# Nanobody replacements against a GIY-YIG domain-containing protein

The target was a GIY-YIG domain-containing protein, possibly a single domain of it. Its binding site combined a strand rich in aromatic residues with nearby helices and loops.

Target sequence: MQKEYSVYMMTNERNTVIYTGVTNDLERRVYEHKQKITKGFTRRYNICKLIYTEYFSDINEAIAREKQIKAGSRKNKEQLIRDFNPKWKDLSDAL

Starting binder, a 123-residue nanobody (VHH): AVQLQASGGGFVQPGGSLRLSCAASGFTKSINAMGWFRQAPGKEREFVSAITRLAGTTYYADSVKGRFTISRDNSKNTVYLQMNSLRAEDTATYYCAATRTNRVRDAGAYDYWGQGTQVTVSS

Numbering is sequential along each chain and follows no antibody scheme. On the target, the site included the strand from Tyr52 to Phe56, residues between Asp83 and Leu95, and Gln2, Glu4 and Glu27. All structures and outcomes were computed, and none was confirmed by experiment.

Each step made one or two replacements in the incumbent, the best design up to that point, and was compared with it.

## 1. R103A and A107K

With R103A and A107K engineered in, the binder was predicted to be a looser partner for the target. Neither CDR3 position had a steady target contact before or after, but binder Asn32 lost its hydrogen bonds to target Thr53. This suggested an indirect effect, which could not be assigned to either replacement. The starting design remained the incumbent.

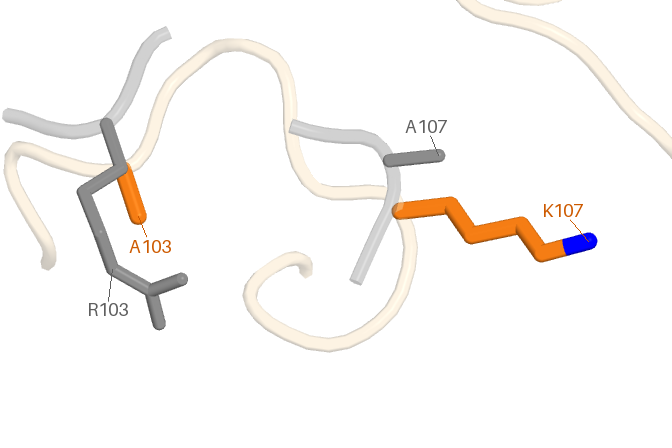
R103A and A107K, with old side chains in gray and new ones in orange; target residues, blue in other close-ups, are too distant to be drawn. Each close-up shows one of several predicted models, with close polar atoms joined by dashes; the text follows the consensus of the predictions, so the two can differ.

## 2. K29R and S30K

K29R with S30K rendered the binder less potent in predicted binding, and neither was kept. In CDR1, Lys29 had formed a salt bridge with target Glu27, while Ser30 had only grazed target Glu4 and Tyr55. Although arginine preserved the positive charge, the variant could not be placed reliably on the target, so the cause stayed unclear.

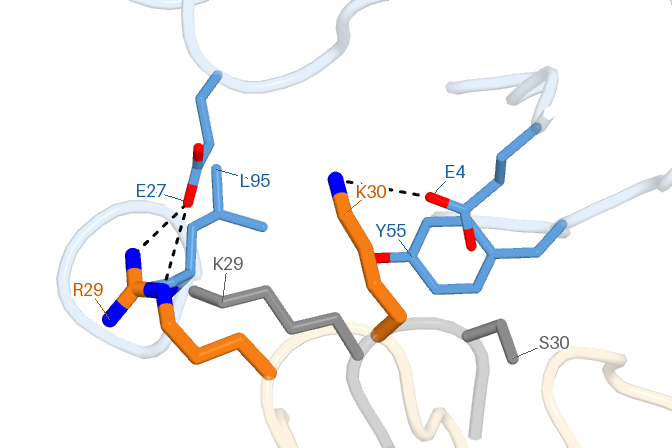
K29R and S30K with target Glu4, Glu27, Tyr55 and Leu95.

## 3. A55K and Y59F

In short, the prediction for A55K with Y59F was far worse, and the incumbent stood. In CDR2, Ala55 had rested against target Asn85 and hydrogen-bonded through its backbone to target Lys89. Binder Tyr59 had bonded to the backbone of target Asp83. Lysine added bulk and charge, and phenylalanine removed a hydroxyl. Either could have hurt, but no dependable complex emerged to distinguish them.

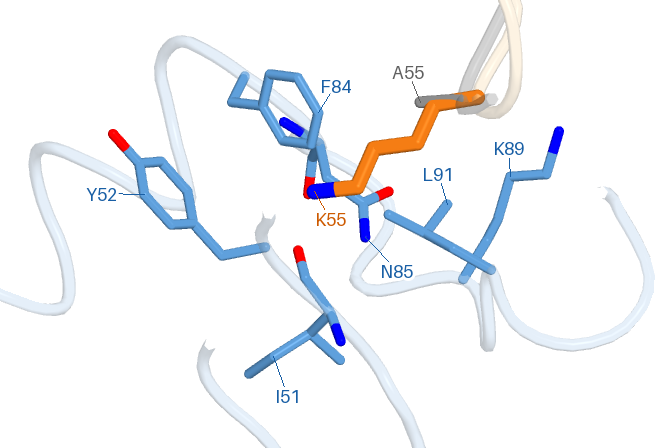
A55K laid onto the earlier design's pose, with target residues including Phe84, Asn85, Lys89 and Leu91.

## 4. L54T and Y59L

When introduced together, L54T and Y59L severely impaired predicted binding and were dropped. Leu54 in CDR2 had nestled among target Thr53, Leu91, Ala94 and Leu95, a largely hydrophobic patch that the smaller, more polar threonine would probably cover less well. Leucine at binder position 59 could not reproduce tyrosine's hydrogen bond to target Asp83. The variant's placement was uncertain, as was each replacement's share of the loss.

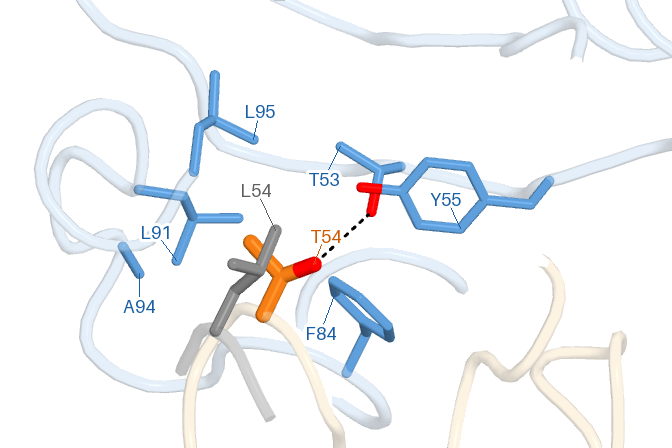
L54T with target residues including Thr53, Leu91, Ala94 and Leu95.

## 5. T101I and A107S

T101I with A107S gave a better binder by prediction, and this design became the incumbent. In CDR3, Thr101 had made no steady target contact, whereas Ile101 lay against target Phe56. Neighboring binder Arg100 also gained a hydrogen bond to target Ser57. Binder position 107 had no lasting contact as alanine or serine. Pairing a hydrophobic side chain with an aromatic ring was the likelier source of the gain, although T101I was never tested alone.

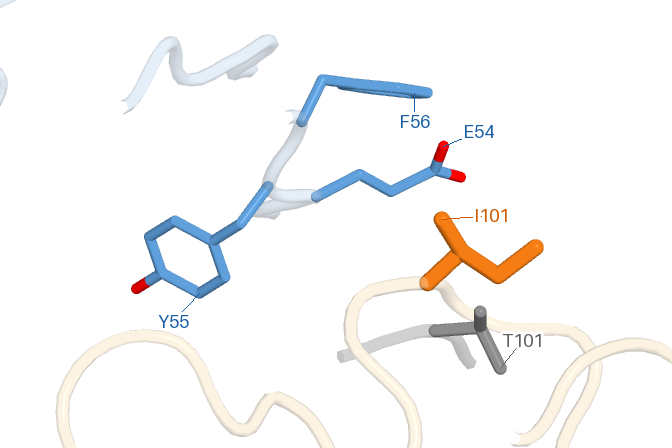
T101I with target Glu54, Tyr55 and Phe56.

## 6. R100N

Once it carried R100N, the binder was expected to be a far looser partner, so arginine stayed. This CDR3 residue had leaned on target Tyr55, paired with it backbone to backbone, and hydrogen-bonded to target Ser57. The variant had no trustworthy binding geometry. Since asparagine can make the same backbone bond, the loss probably reflected arginine's reach or charge.

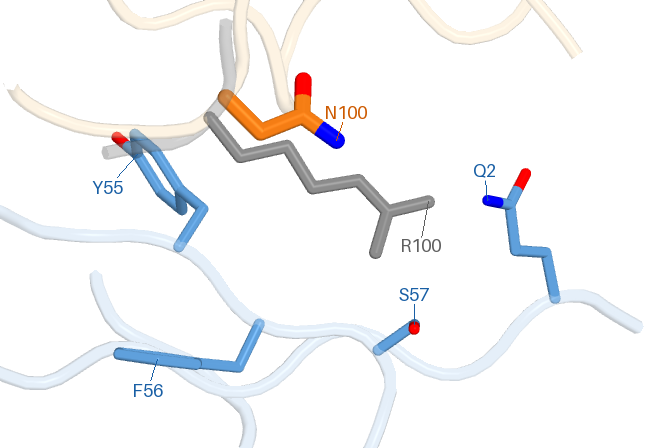
R100N with target Gln2, Tyr55, Phe56 and Ser57.

## 7. F27R and N32H

F27R with N32H left the binder much weaker in modelled binding, and both were discarded. In CDR1, Phe27 had lain against target Glu4. Binder Asn32 had hydrogen-bonded to target Thr53, including its backbone, while touching target Tyr55 and Phe84. A histidine ring might fit poorly where the compact amide had sat, but the variant's position was unresolved and F27R could also have contributed.

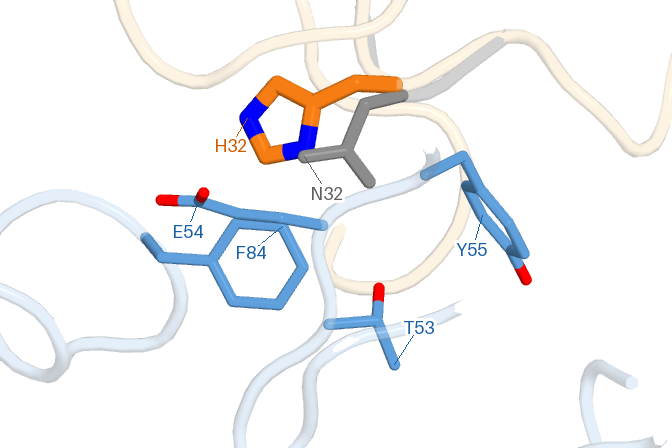
N32H with target Thr53, Glu54, Tyr55 and Phe84.

## 8. T52M

In a word, the predicted effect of T52M was neutral, and the incumbent was retained. Threonine and methionine at this CDR2 position both rested on target Phe84, while binder Asn102 lost its contact with that residue in the variant. The longer, nonpolar side chain was apparently tolerated without adding anything useful.

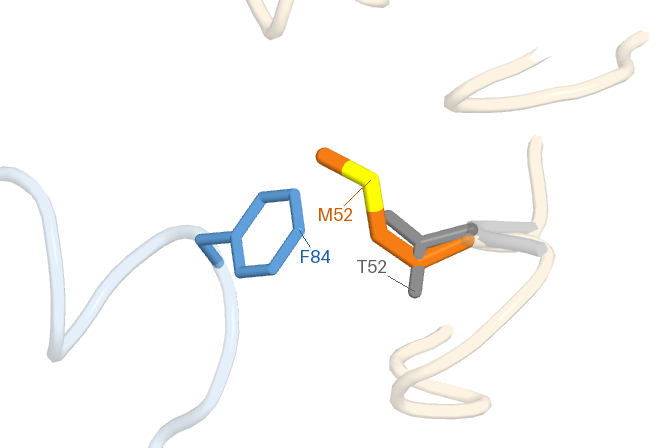
T52M with target Phe84.

## 9. T52N

Introducing T52N improved predicted binding, and the replacement joined T101I and A107S in the incumbent. Where threonine had simply pressed against target Phe84, asparagine hydrogen-bonded to its backbone. Binder Arg53 also gained a hydrogen bond to target Tyr55. Given the neutral result with methionine, a suitably placed amide seemed more useful here than extra hydrophobic surface.

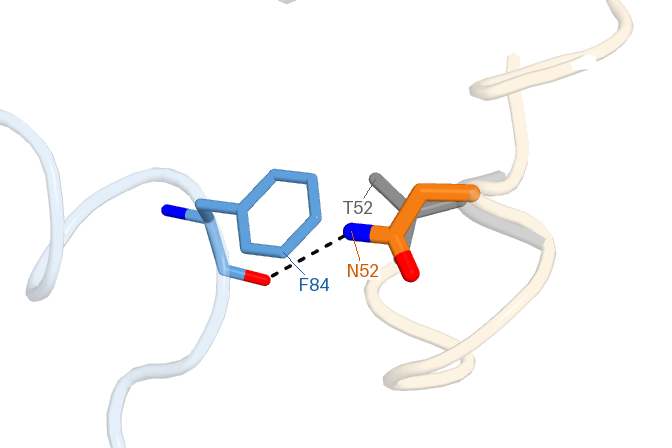
T52N with target Phe84.

## 10. N102I

N102I was computed to give a worse binder and was not kept. Asn102 in CDR3 had hydrogen-bonded to target Tyr52 and sat against Tyr52, Glu54 and Phe84. Isoleucine still touched the first two but could not supply the hydrogen bond. Binder Asn32 also lost its bonds to target Thr53 and its contact with target Tyr55, which binder Ser30 now touched. The amide at position 102 may therefore have helped align the binder along the strand.

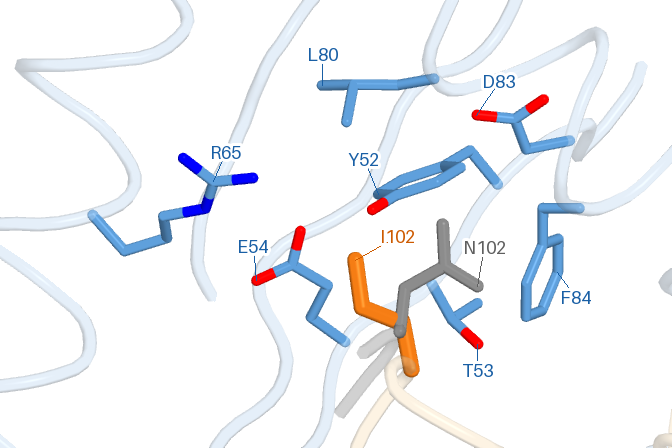
N102I with target residues including Tyr52, Thr53, Glu54 and Phe84.

## 11. V104I

With V104I built in, the binder was predicted to be an essentially unchanged partner. Neither side chain at this CDR3 position engaged the target steadily, so the extra methylene presumably had little to act on. The incumbent kept valine.

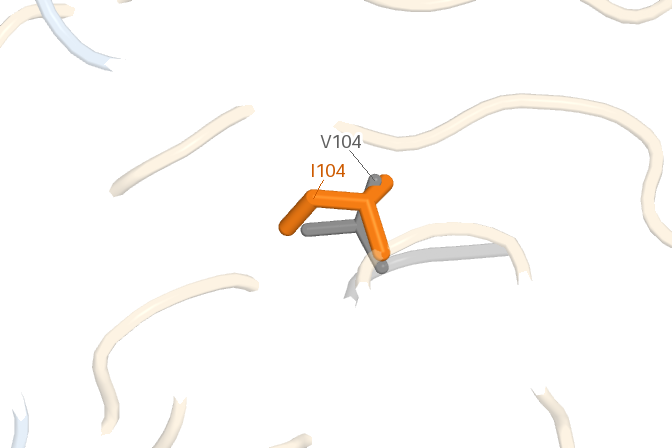
V104I, with no target residue near enough to be drawn.

## 12. A55L

A55L rendered the binder far less potent in predicted binding and was rejected. Alanine had held this part of CDR2 against target Asn85, with a backbone hydrogen bond to target Lys89, whereas the leucine variant found no reliable placement. This single replacement suggested that the close backbone approach left little room for a larger side chain, consistent with step 3.

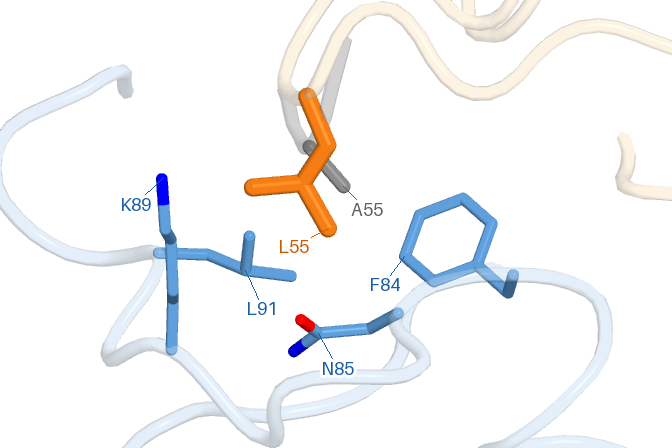
A55L with target Phe84, Asn85, Lys89 and Leu91.

## 13. F27N

The computed verdict on F27N was roughly neutral, and phenylalanine stayed. Its ring in CDR1 had rested against target Gln2 and Glu4, while asparagine merely brushed Gln2. Aromatic contact with these polar residues near the target's N-terminus apparently contributed little.

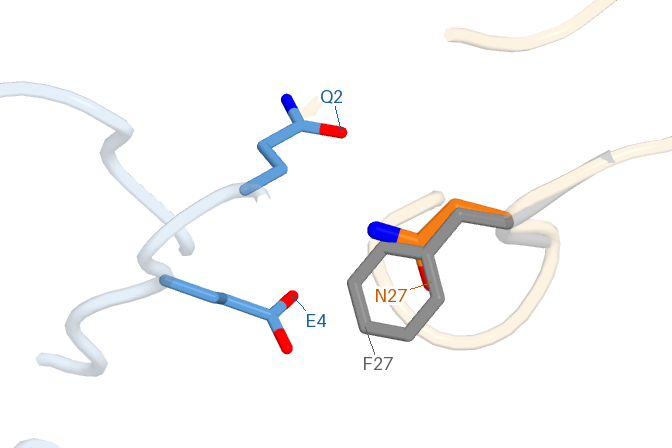
F27N with target Gln2 and Glu4.

## 14. N32Y and Y59H

Introduced as a pair, N32Y and Y59H greatly impaired modelled binding, and the incumbent was unchanged. Binder Tyr32 lay against target Tyr52, Glu54 and Phe84 without asparagine's hydrogen bonds to target Thr53. Binder His59 only skimmed target Asp83, to whose backbone tyrosine had bonded.

Elsewhere, binder Arg53 lost its bond to target Tyr55, and binder Asn102 stopped packing against target Tyr52 and Phe84, although binder Ser30 gained contact with target Tyr55. The bulky Tyr32 may have displaced Asn102, but the two replacements were not separated.

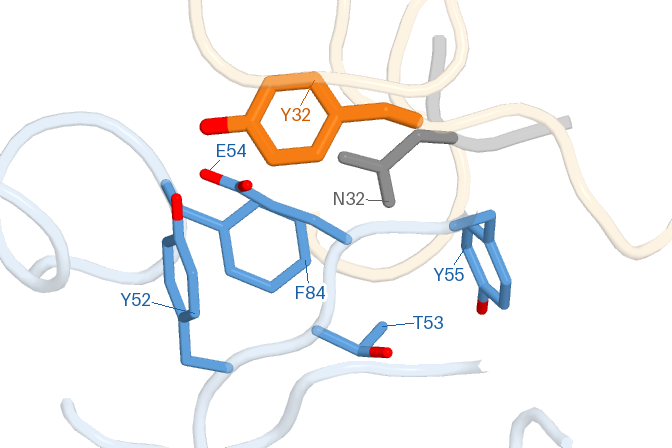
N32Y with target Tyr52, Thr53, Glu54, Tyr55 and Phe84.

## 15. A55E

A55E yielded a far worse binder by prediction and was set aside. Alanine's contacts with target Asn85 and Lys89 gave way to an arrangement too uncertain to interpret. A negative charge near target Lys89 might have looked attractive, but glutamate fared like the uncharged leucine, pointing to size as the shared problem.

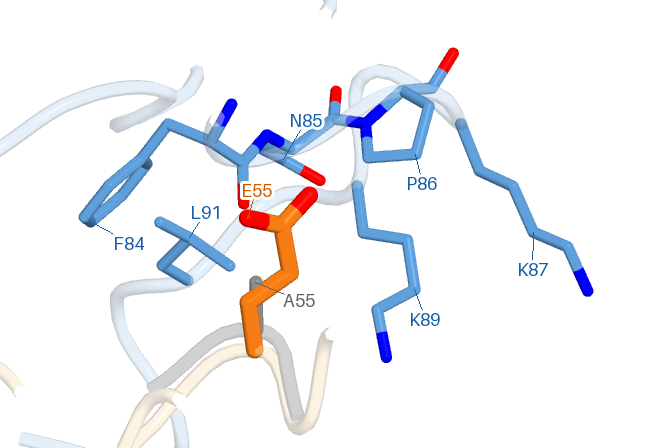
A55E laid onto the earlier design's pose, with target residues including Asn85, Pro86, Lys87 and Lys89.

## 16. R53G

With R53G in CDR2, the binder was modelled as a much looser partner, so arginine was retained. Glycine lost the hydrogen bond to target Tyr55 and made no steady contact of its own. The salt bridge from binder Lys29 to target Glu27 also disappeared, as did the bonds from binder Asn32 to target Thr53.

Binder Leu54 newly touched target Phe84, and binder Asn102 bonded to the backbone of target Thr53, without making up the loss. Such widespread changes suggested that arginine helped set the binder's overall position.

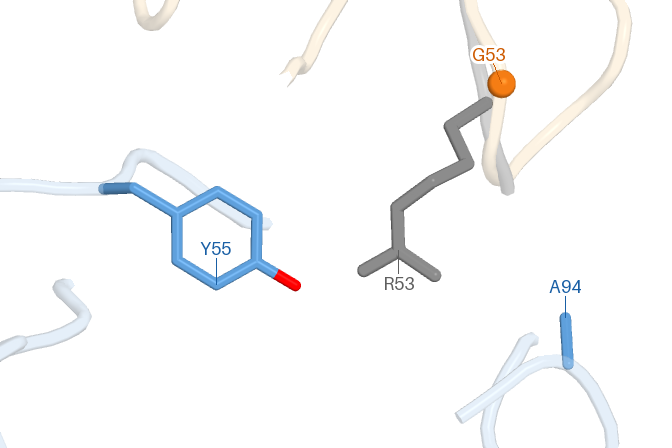
R53G with target Tyr55 and Ala94.

## 17. A55V and N102L

A55V with N102L made predicted binding far weaker, and neither was carried forward. No credible complex was obtained, leaving the new contacts unknown. Valine added branching beside target Asn85, and leucine removed the amide that had bonded to target Tyr52. Earlier single replacements at both binder positions had been unfavorable, so either change could have been responsible.

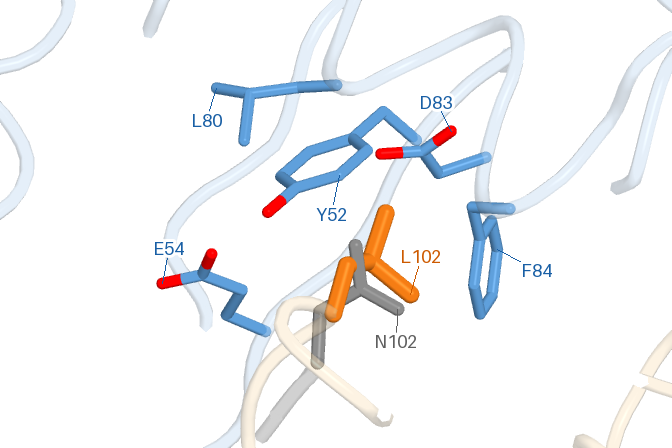
N102L with target Tyr52, Glu54, Leu80, Asp83 and Phe84.

## 18. T99I

Summed up in a word, the prediction for T99I was better, and the variant became the incumbent. Neither threonine nor isoleucine at this CDR3 position touched the target consistently, so the contacts did not explain the gain. One possibility was that the more hydrophobic side chain steadied the loop carrying binder Arg100, Ile101 and Asn102.

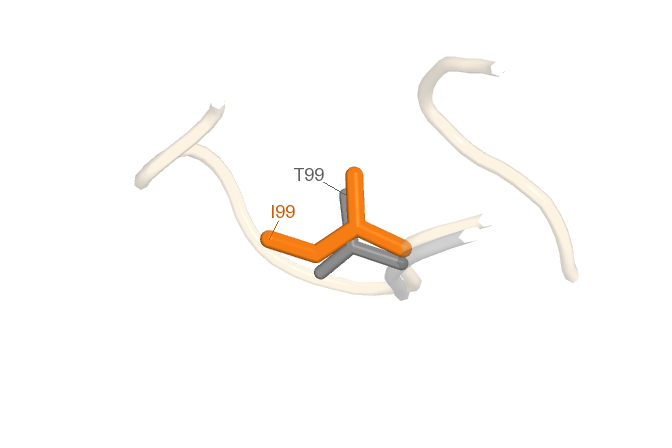
T99I, with no target residue close enough to be shown.

## 19. R53F

When introduced into the incumbent, R53F sharply impaired predicted binding and was not adopted. Phenylalanine lost arginine's hydrogen bond to target Tyr55 and formed no lasting target contact, and binder Asn32 lost a bond to target Thr53.

Binder Asn52 regained its bond to the backbone of target Phe84, absent from the incumbent's model, and binder Arg100 formed a salt bridge with target Glu4, but these did not compensate. Together with R53G, this implied that bulk alone could not stand in for arginine's long, hydrogen-bonding side chain.

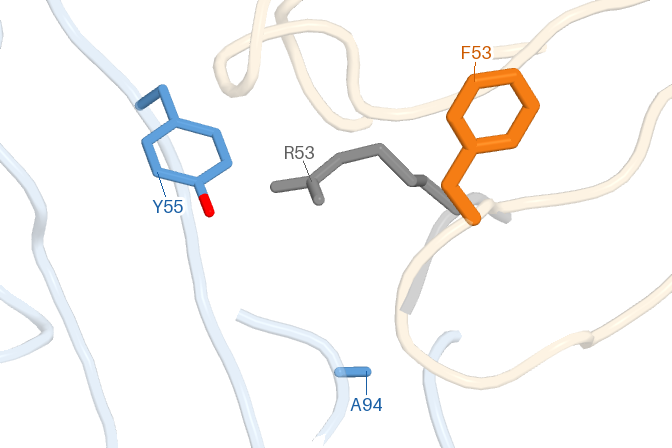
R53F with target Tyr55 and Ala94.

## The final design

The best design overall was the incumbent from step 18, carrying T52N, T99I, T101I and A107S. It was predicted to bind far better than the starting nanobody, and its interface was modelled with confidence.

Final sequence: AVQLQASGGGFVQPGGSLRLSCAASGFTKSINAMGWFRQAPGKEREFVSAINRLAGTTYYADSVKGRFTISRDNSKNTVYLQMNSLRAEDTATYYCAAIRINRVRDSGAYDYWGQGTQVTVSS

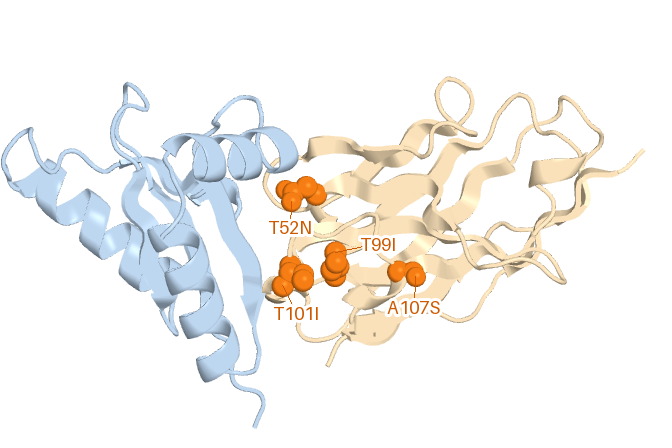
The whole final complex, with the target in pale blue, the binder in pale orange and side chains that differ from the start as orange spheres.

## What this target wants from a binder

Along the target's strand, the predictions favored specific hydrogen-bonding partners: binder Asn32 for target Thr53, binder Asn102 for target Tyr52, and binder Arg53 and Arg100 for target Tyr55. Single replacements supported the last three. Binder Asn32 was changed only in pairs, but its bonds were lost in several variants predicted to bind worse.

In CDR2, the predictions favored a small alanine at position 55 beside target Asn85, and asparagine at 52 beside target Phe84. That asparagine showed only packing in the final model, so its hydrogen bond remained a tentative explanation. On evidence from paired replacements, they also favored hydrophobic binder Leu54 against target Leu91, Ala94 and Leu95, binder Ile101 against target Phe56, binder Tyr59 bonding to target Asp83, and binder Lys29 opposite target Glu27. Binder Ile99 helped without a steady target contact, while F27N, T52M and V104I made little difference.

The changes to avoid, according to the predictions, were larger side chains at binder position 55, loss of arginine at 53 or 100, a hydrophobic residue at 102 and, less certainly, a ring in place of the amide at 32.